User: Which surface of the target, a YodC family protein from Enterobacteriaceae, does this antibody Fv cover?
Target: MQWKNGDTVRLKSGGPVMTIVDFSTFQKGHVCEWFVGNELKREVFPADALVSAKKQKVNNLLNKNAI
Starting design: VH: EVQLVQSGGGLVKPGGSLRLSCAASGITISFSDMSWVRQAPGKGLEWVSVITIIGNTYYADSVKGRFTISRDNSKNTLYLQMNSLRAEDTAVYYCARFERVDYSSFYLAYWGQGTLVTVSS VL: DIQMTQSPSSLSASVGDRVTITCRASQSIGNYLNWYQQKPGKAPKLLIYAASNLASGVPSRFSGSGSETEFTLTISSLHPDDFATYYCQQSYDEGPGTFGQGTKVEIK

Model: Mainly the strand and loop from Asp22 to Lys28, plus neighbours including His30 and Val44. Binder residues carry VH or VL, numbered sequentially along each chain; unlabelled residues are the target's. However plausible, these structures and outcomes are computed, not measured.

User: The first swap is VH N56K, in CDR-H2, where asparagine hydrogen-bonds to Gln27. How does it alter recognition?

Model: Predicted recognition improves, making this the current lead. The lysine only grazes Gln27, so contacts don't explain the gain.

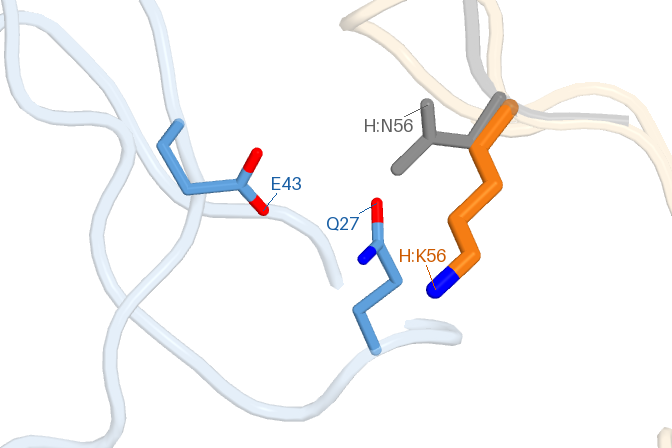
VH N56K near Gln27 and Glu43, with the old side chain gray, the new one orange and target residues blue. Only one of the repeated predictions is pictured each time, with dashes for its possible hydrogen bonds; the description keeps to bonds found in a majority of the models.

User: Next is VH R100K/VL P96G. The CDR-H3 arginine rests against Phe23 and Thr25, the CDR-L3 proline against Phe26. Briefly, how does binding change?

Model: Predicted binding stays about the same, so neither swap is kept. The lysine gains a salt bridge to Asp22 but leaves Phe23, glycine hardly reaches Phe26, and VH Tyr103 and VH Ser104 lose hydrogen bonds. Gains and losses may cancel.

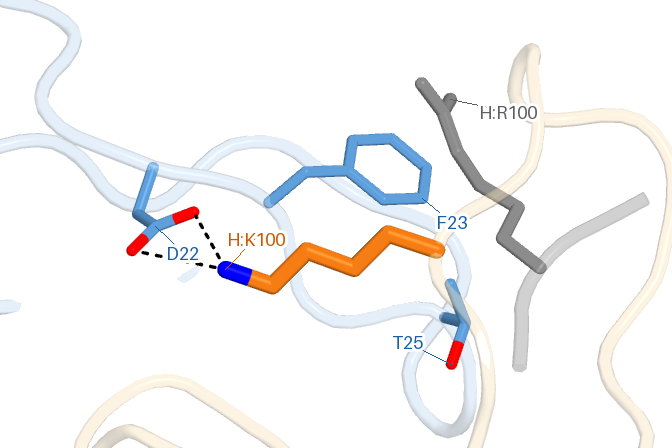
VH R100K with Asp22, Phe23 and Thr25.

User: VH Tyr58 lies against Phe26. Could VH Y58I cost the binder some grip?

Model: Yes, the predicted grip loosens sharply, and the swap is dropped. No reliable bound arrangement emerges. A short, branched side chain probably cannot replace the broad aromatic face beside Phe26.

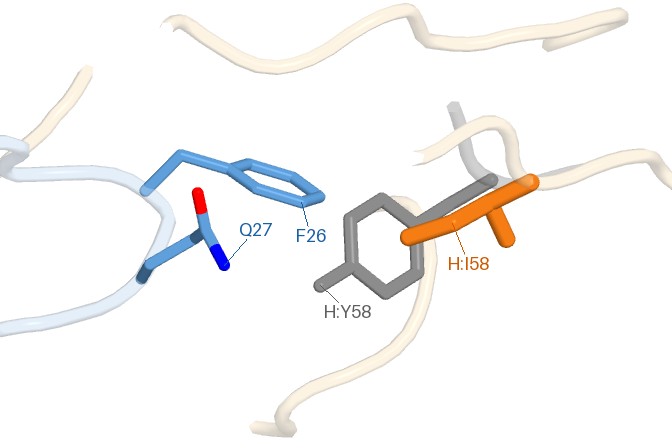
VH Y58I with Phe26 and Gln27.

User: VH Tyr103, in CDR-H3, touches Gln2, Phe23, His30 and Ala47, and hydrogen-bonds to His30 and the Trp3 backbone. Which way, if any, would VH Y103L move binding?

Model: Predicted binding stays roughly put, and tyrosine remains. Leucine keeps only the Phe23 contact, suggesting that the tyrosine's hydrogen bonds add little overall.

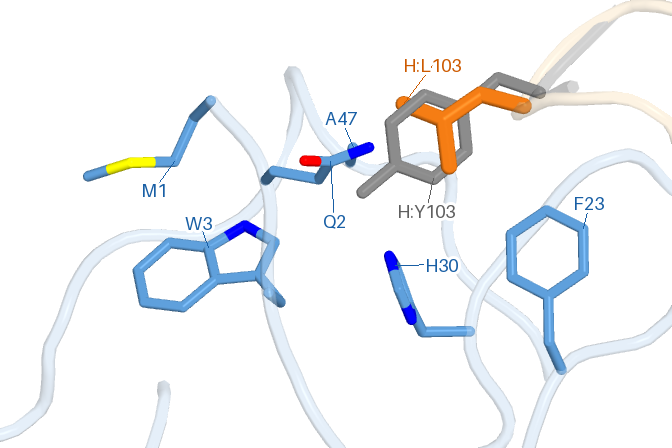
VH Y103L with Trp3, Phe23, His30 and Ala47.

User: VH Y58R/S104I replaces the ring beside Phe26 and a CDR-H3 serine whose backbone hydrogen-bonds to Lys28. Is binding lower or higher?

Model: Far lower in the prediction, so both are discarded. The complex cannot be modelled with confidence. Losing the ring would fit the earlier isoleucine result, though either swap could contribute.

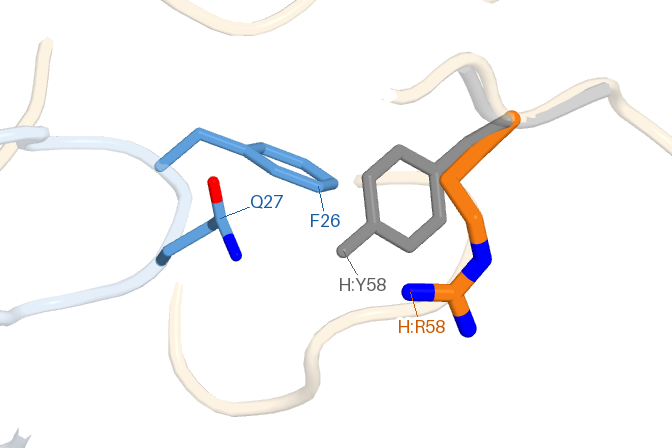
VH Y58R with Phe26 and Gln27.

User: VH D33F/Y103H changes that CDR-H3 tyrosine and a CDR-H1 aspartate, which touches Ser24 and Phe26 and hydrogen-bonds to Ser24 and the backbone of Thr25 and Phe26. Is affinity enhanced over the current lead?

Model: No, predicted affinity is greatly diminished, and the pair is set aside. No dependable placement is found. Phenylalanine cannot make the aspartate's hydrogen bonds, a likely cause, but the histidine's share is unknown.

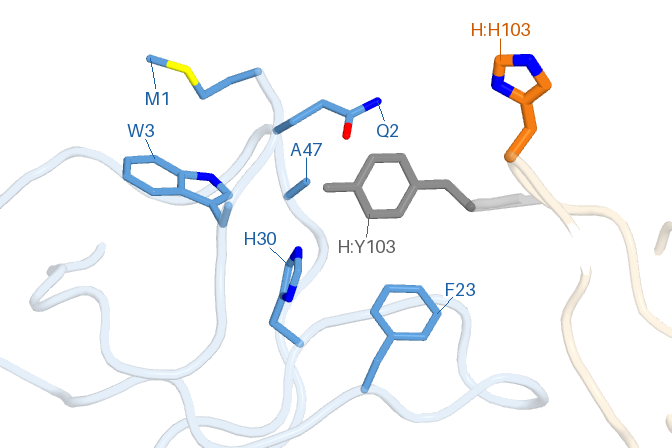
VH Y103H laid onto the earlier design's pose, with Trp3, Phe23, His30 and Ala47.

User: In VH S104R/VL E94D, the serine has that backbone bond to Lys28, while the CDR-L3 glutamate just brushes Phe26. What happens to recognition?

Model: It is predicted to improve, and this becomes the current lead. The arginine only skims Lys28, and the aspartate lightly touches Phe26 and Lys28. A negative charge near Lys28 might help, but these faint contacts settle nothing, and neither swap can be credited alone.

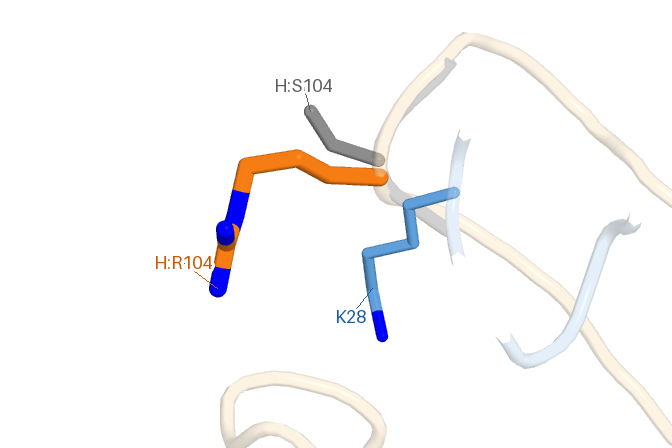
VH S104R with Lys28.

User: VH Phe106, in CDR-H3, sits against Thr25. What does VH F106Q do?

Model: It badly erodes predicted binding, so phenylalanine stays. Glutamine touches Thr25, Phe26 and Lys28, and the VL Ser91 backbone bonds to Lys28, while VH Tyr103 loses its His30 bond. The wider reach apparently cannot make up for a rigid, nonpolar ring.

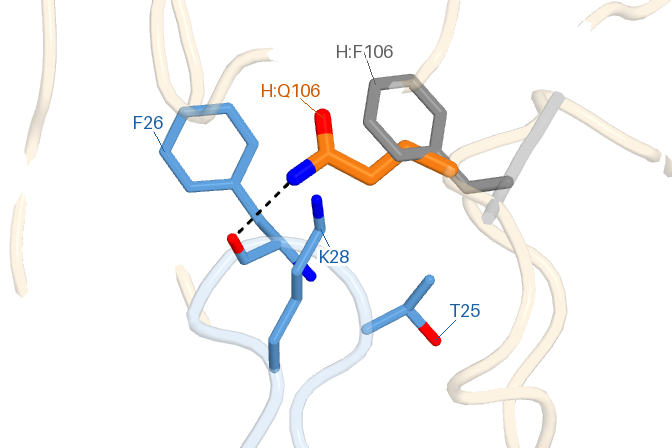
VH F106Q with Thr25, Phe26 and Lys28.

User: Could VL P96Y, replacing the proline against Phe26, cost some grip?

Model: Yes, the modelled grip loosens greatly, and proline is retained. Tyrosine finds no lasting target contact. The VH Ile53 backbone gains a bond to Arg42, but bonds from VH Tyr103 to His30 and VL Asp93 to Lys28 disappear. Since glycine was tolerated in a paired swap, excess bulk is the likelier problem.

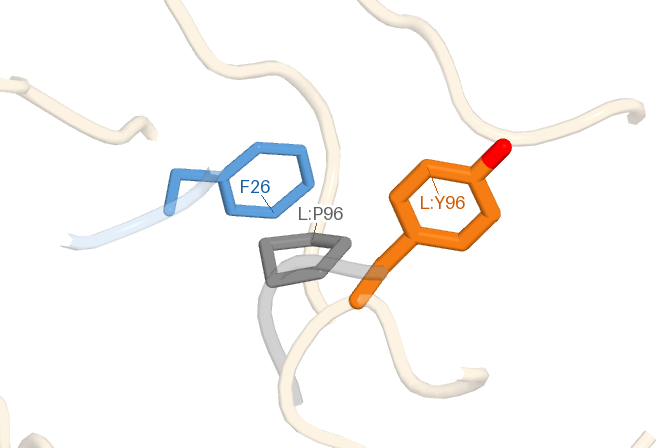
VL P96Y with Phe26.

User: VH D33A/VL D93V replaces the aspartate bonded to Ser24, Thr25 and Phe26, and one whose backbone bonds to Lys28. In what direction, if any, does binding move?

Model: Steeply downward in the prediction, so neither is kept. No convincing complex emerges. Both variants lacking VH Asp33 fare badly, which points to its hydrogen bonds, although each carries a second swap.

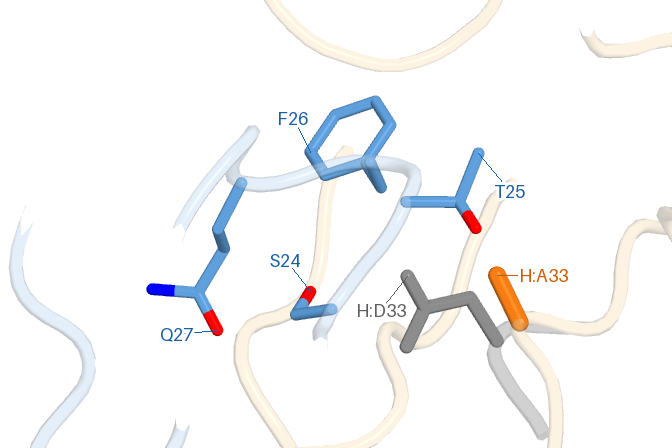
VH D33A laid onto the earlier design's pose, with Ser24, Thr25, Phe26 and Gln27.

User: VL Ser91, in CDR-L3, makes only glancing contact with Lys28 in the current lead. Is binding lower or higher after VL S91E?

Model: Predicted binding is much lower, and serine stays. The glutamate bonds to Lys28 through its backbone, without a salt bridge, and VH Tyr103 loses its His30 bond. A larger, charged side chain may fit poorly here, though the contacts leave the cause unclear.

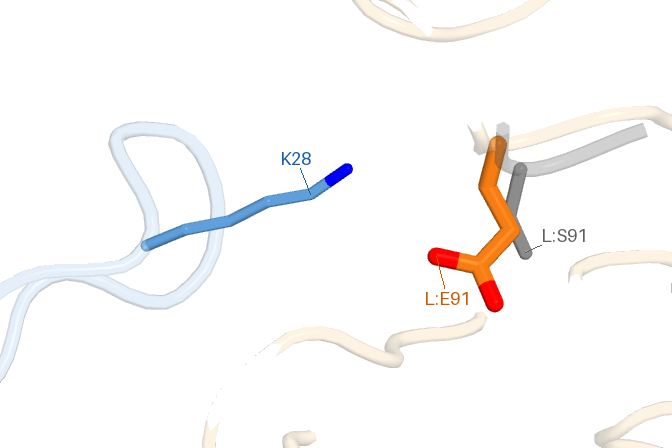
VL S91E with Lys28.

User: VH Tyr103 now touches Phe23, His30 and Ala47, with a hydrogen bond to His30. Does VH Y103M enhance affinity over the current lead?

Model: No, predicted affinity is comparable, and the swap isn't adopted. Like leucine, methionine touches only Phe23, so hydrophobic cover there seems sufficient.

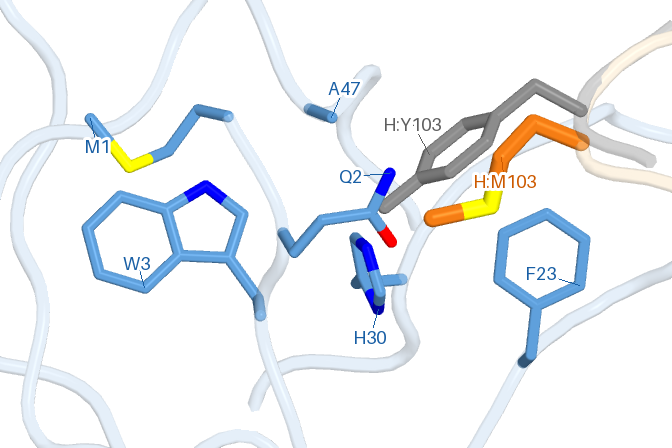
VH Y103M with Phe23, His30 and Ala47.

User: VH Phe31, in CDR-H1, scarcely contacts Asp22. How does VH F31R alter recognition?

Model: Predicted recognition improves, giving a new current lead. Arginine forms a salt bridge with Asp22. A long, positive side chain plausibly suits this acidic spot better than a nonpolar ring.

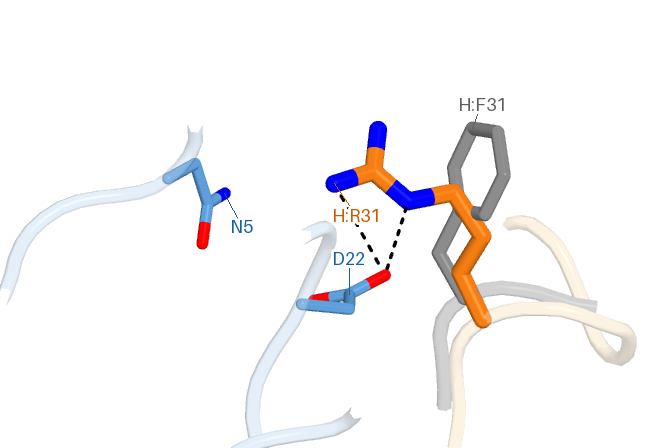
VH F31R with Asn5 and Asp22.

User: VH Thr52, in CDR-H2, nestles against Phe26 and Gln27 and hydrogen-bonds to Gln27. Briefly, what does VH T52N do?

Model: It erodes predicted binding, so threonine remains. Asparagine keeps the hydrogen bond but loses the close packing, perhaps for want of threonine's methyl group. A new salt bridge from VH Lys56 to Glu43 and hydrogen bonds from VH Tyr58 to Gln27 and VL Ser91 to Lys28 do not compensate.

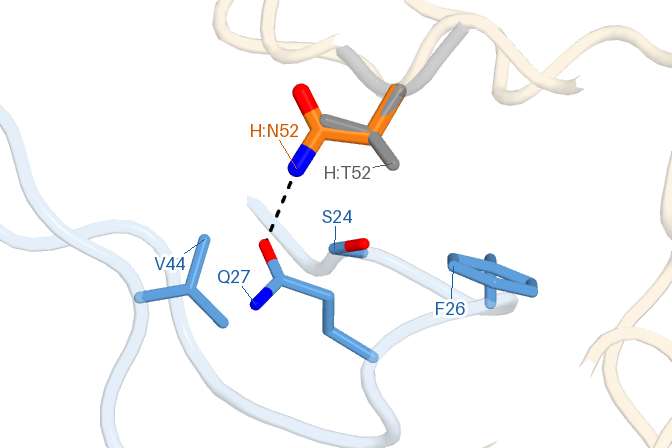
VH T52N with Ser24, Phe26, Gln27 and Val44.

User: VH K56N restores asparagine where lysine grazes Gln27. Could that cost some grip?

Model: No, the predicted grip stays much as before, and lysine is retained. Asparagine again touches and hydrogen-bonds to Gln27. Lysine's advantage in the first step therefore looks uncertain or dependent on the surrounding residues.

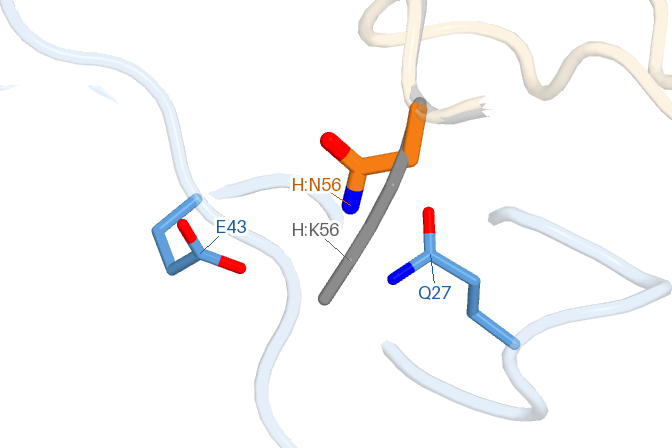
VH K56N with Gln27 and Glu43.

User: VH Ile53, in CDR-H2, presses on Asp22 and Ser24. Which way, if any, would VH I53T move binding?

Model: Downward, as modelled, so isoleucine stays. Threonine keeps Ser24 but loses Asp22, probably because the smaller, more polar side chain covers less of the strand.

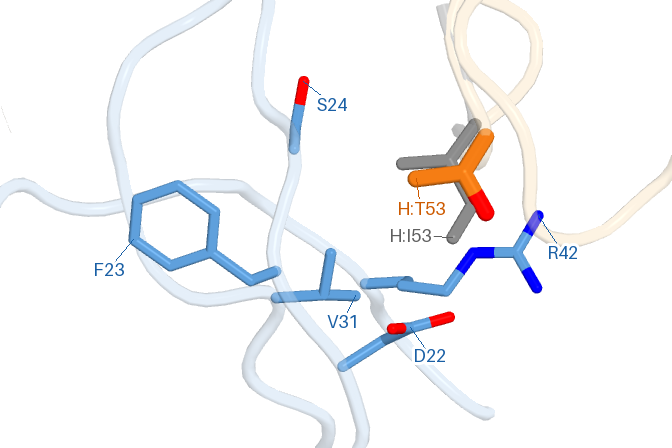
VH I53T with Asp22, Phe23 and Ser24.

User: Which design is best overall?

Model: The one carrying VH F31R/N56K/S104R and VL E94D. Its interface is confidently modelled, and its predicted binding is far better than the starting design's.
Final design: VH: EVQLVQSGGGLVKPGGSLRLSCAASGITISRSDMSWVRQAPGKGLEWVSVITIIGKTYYADSVKGRFTISRDNSKNTLYLQMNSLRAEDTAVYYCARFERVDYRSFYLAYWGQGTLVTVSS VL: DIQMTQSPSSLSASVGDRVTITCRASQSIGNYLNWYQQKPGKAPKLLIYAASNLASGVPSRFSGSGSETEFTLTISSLHPDDFATYYCQQSYDDGPGTFGQGTKVEIK

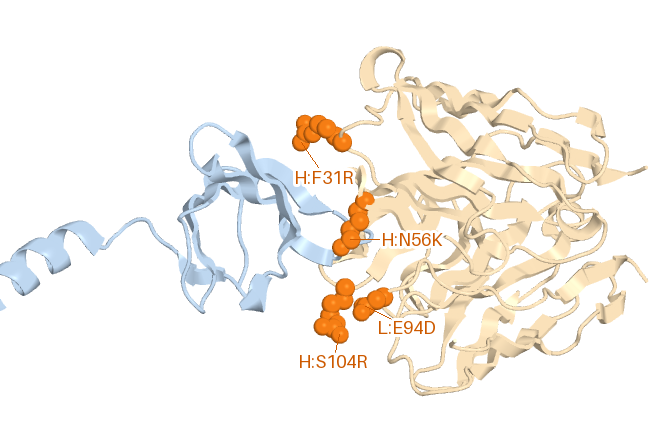
The whole final complex, target pale blue and binder pale orange, with side chains that differ from the start as orange spheres.

User: What does this target want from a binder?

Model: The predictions favor a close fit around Ser24 to Gln27. Phe26 is surrounded by VH Val50, VH Thr52, VH Tyr58, VH Phe98 and VL Pro96. Here they favor an aromatic ring at VH 58, threonine at VH 52 and a compact residue at VL 96, with another ring at VH 106 against Thr25. VH Asp33 appears to anchor the loop through hydrogen bonds, though it is never swapped alone.

Around Asp22, they favor a positive charge at VH 31 and a branched hydrophobic side chain at VH 53. VH 103 accepts tyrosine, leucine or methionine against Phe23, and VH 56 lysine or asparagine. Near Lys28, VH Arg104 and VL Asp94 are supported only as a pair.

The changes to avoid are removing the rings at VH 58 or VH 106, disturbing VH Asp33, and putting tyrosine at VL 96 or glutamate at VL 91. Extra polar contacts do not reliably make up for lost packing in these predictions.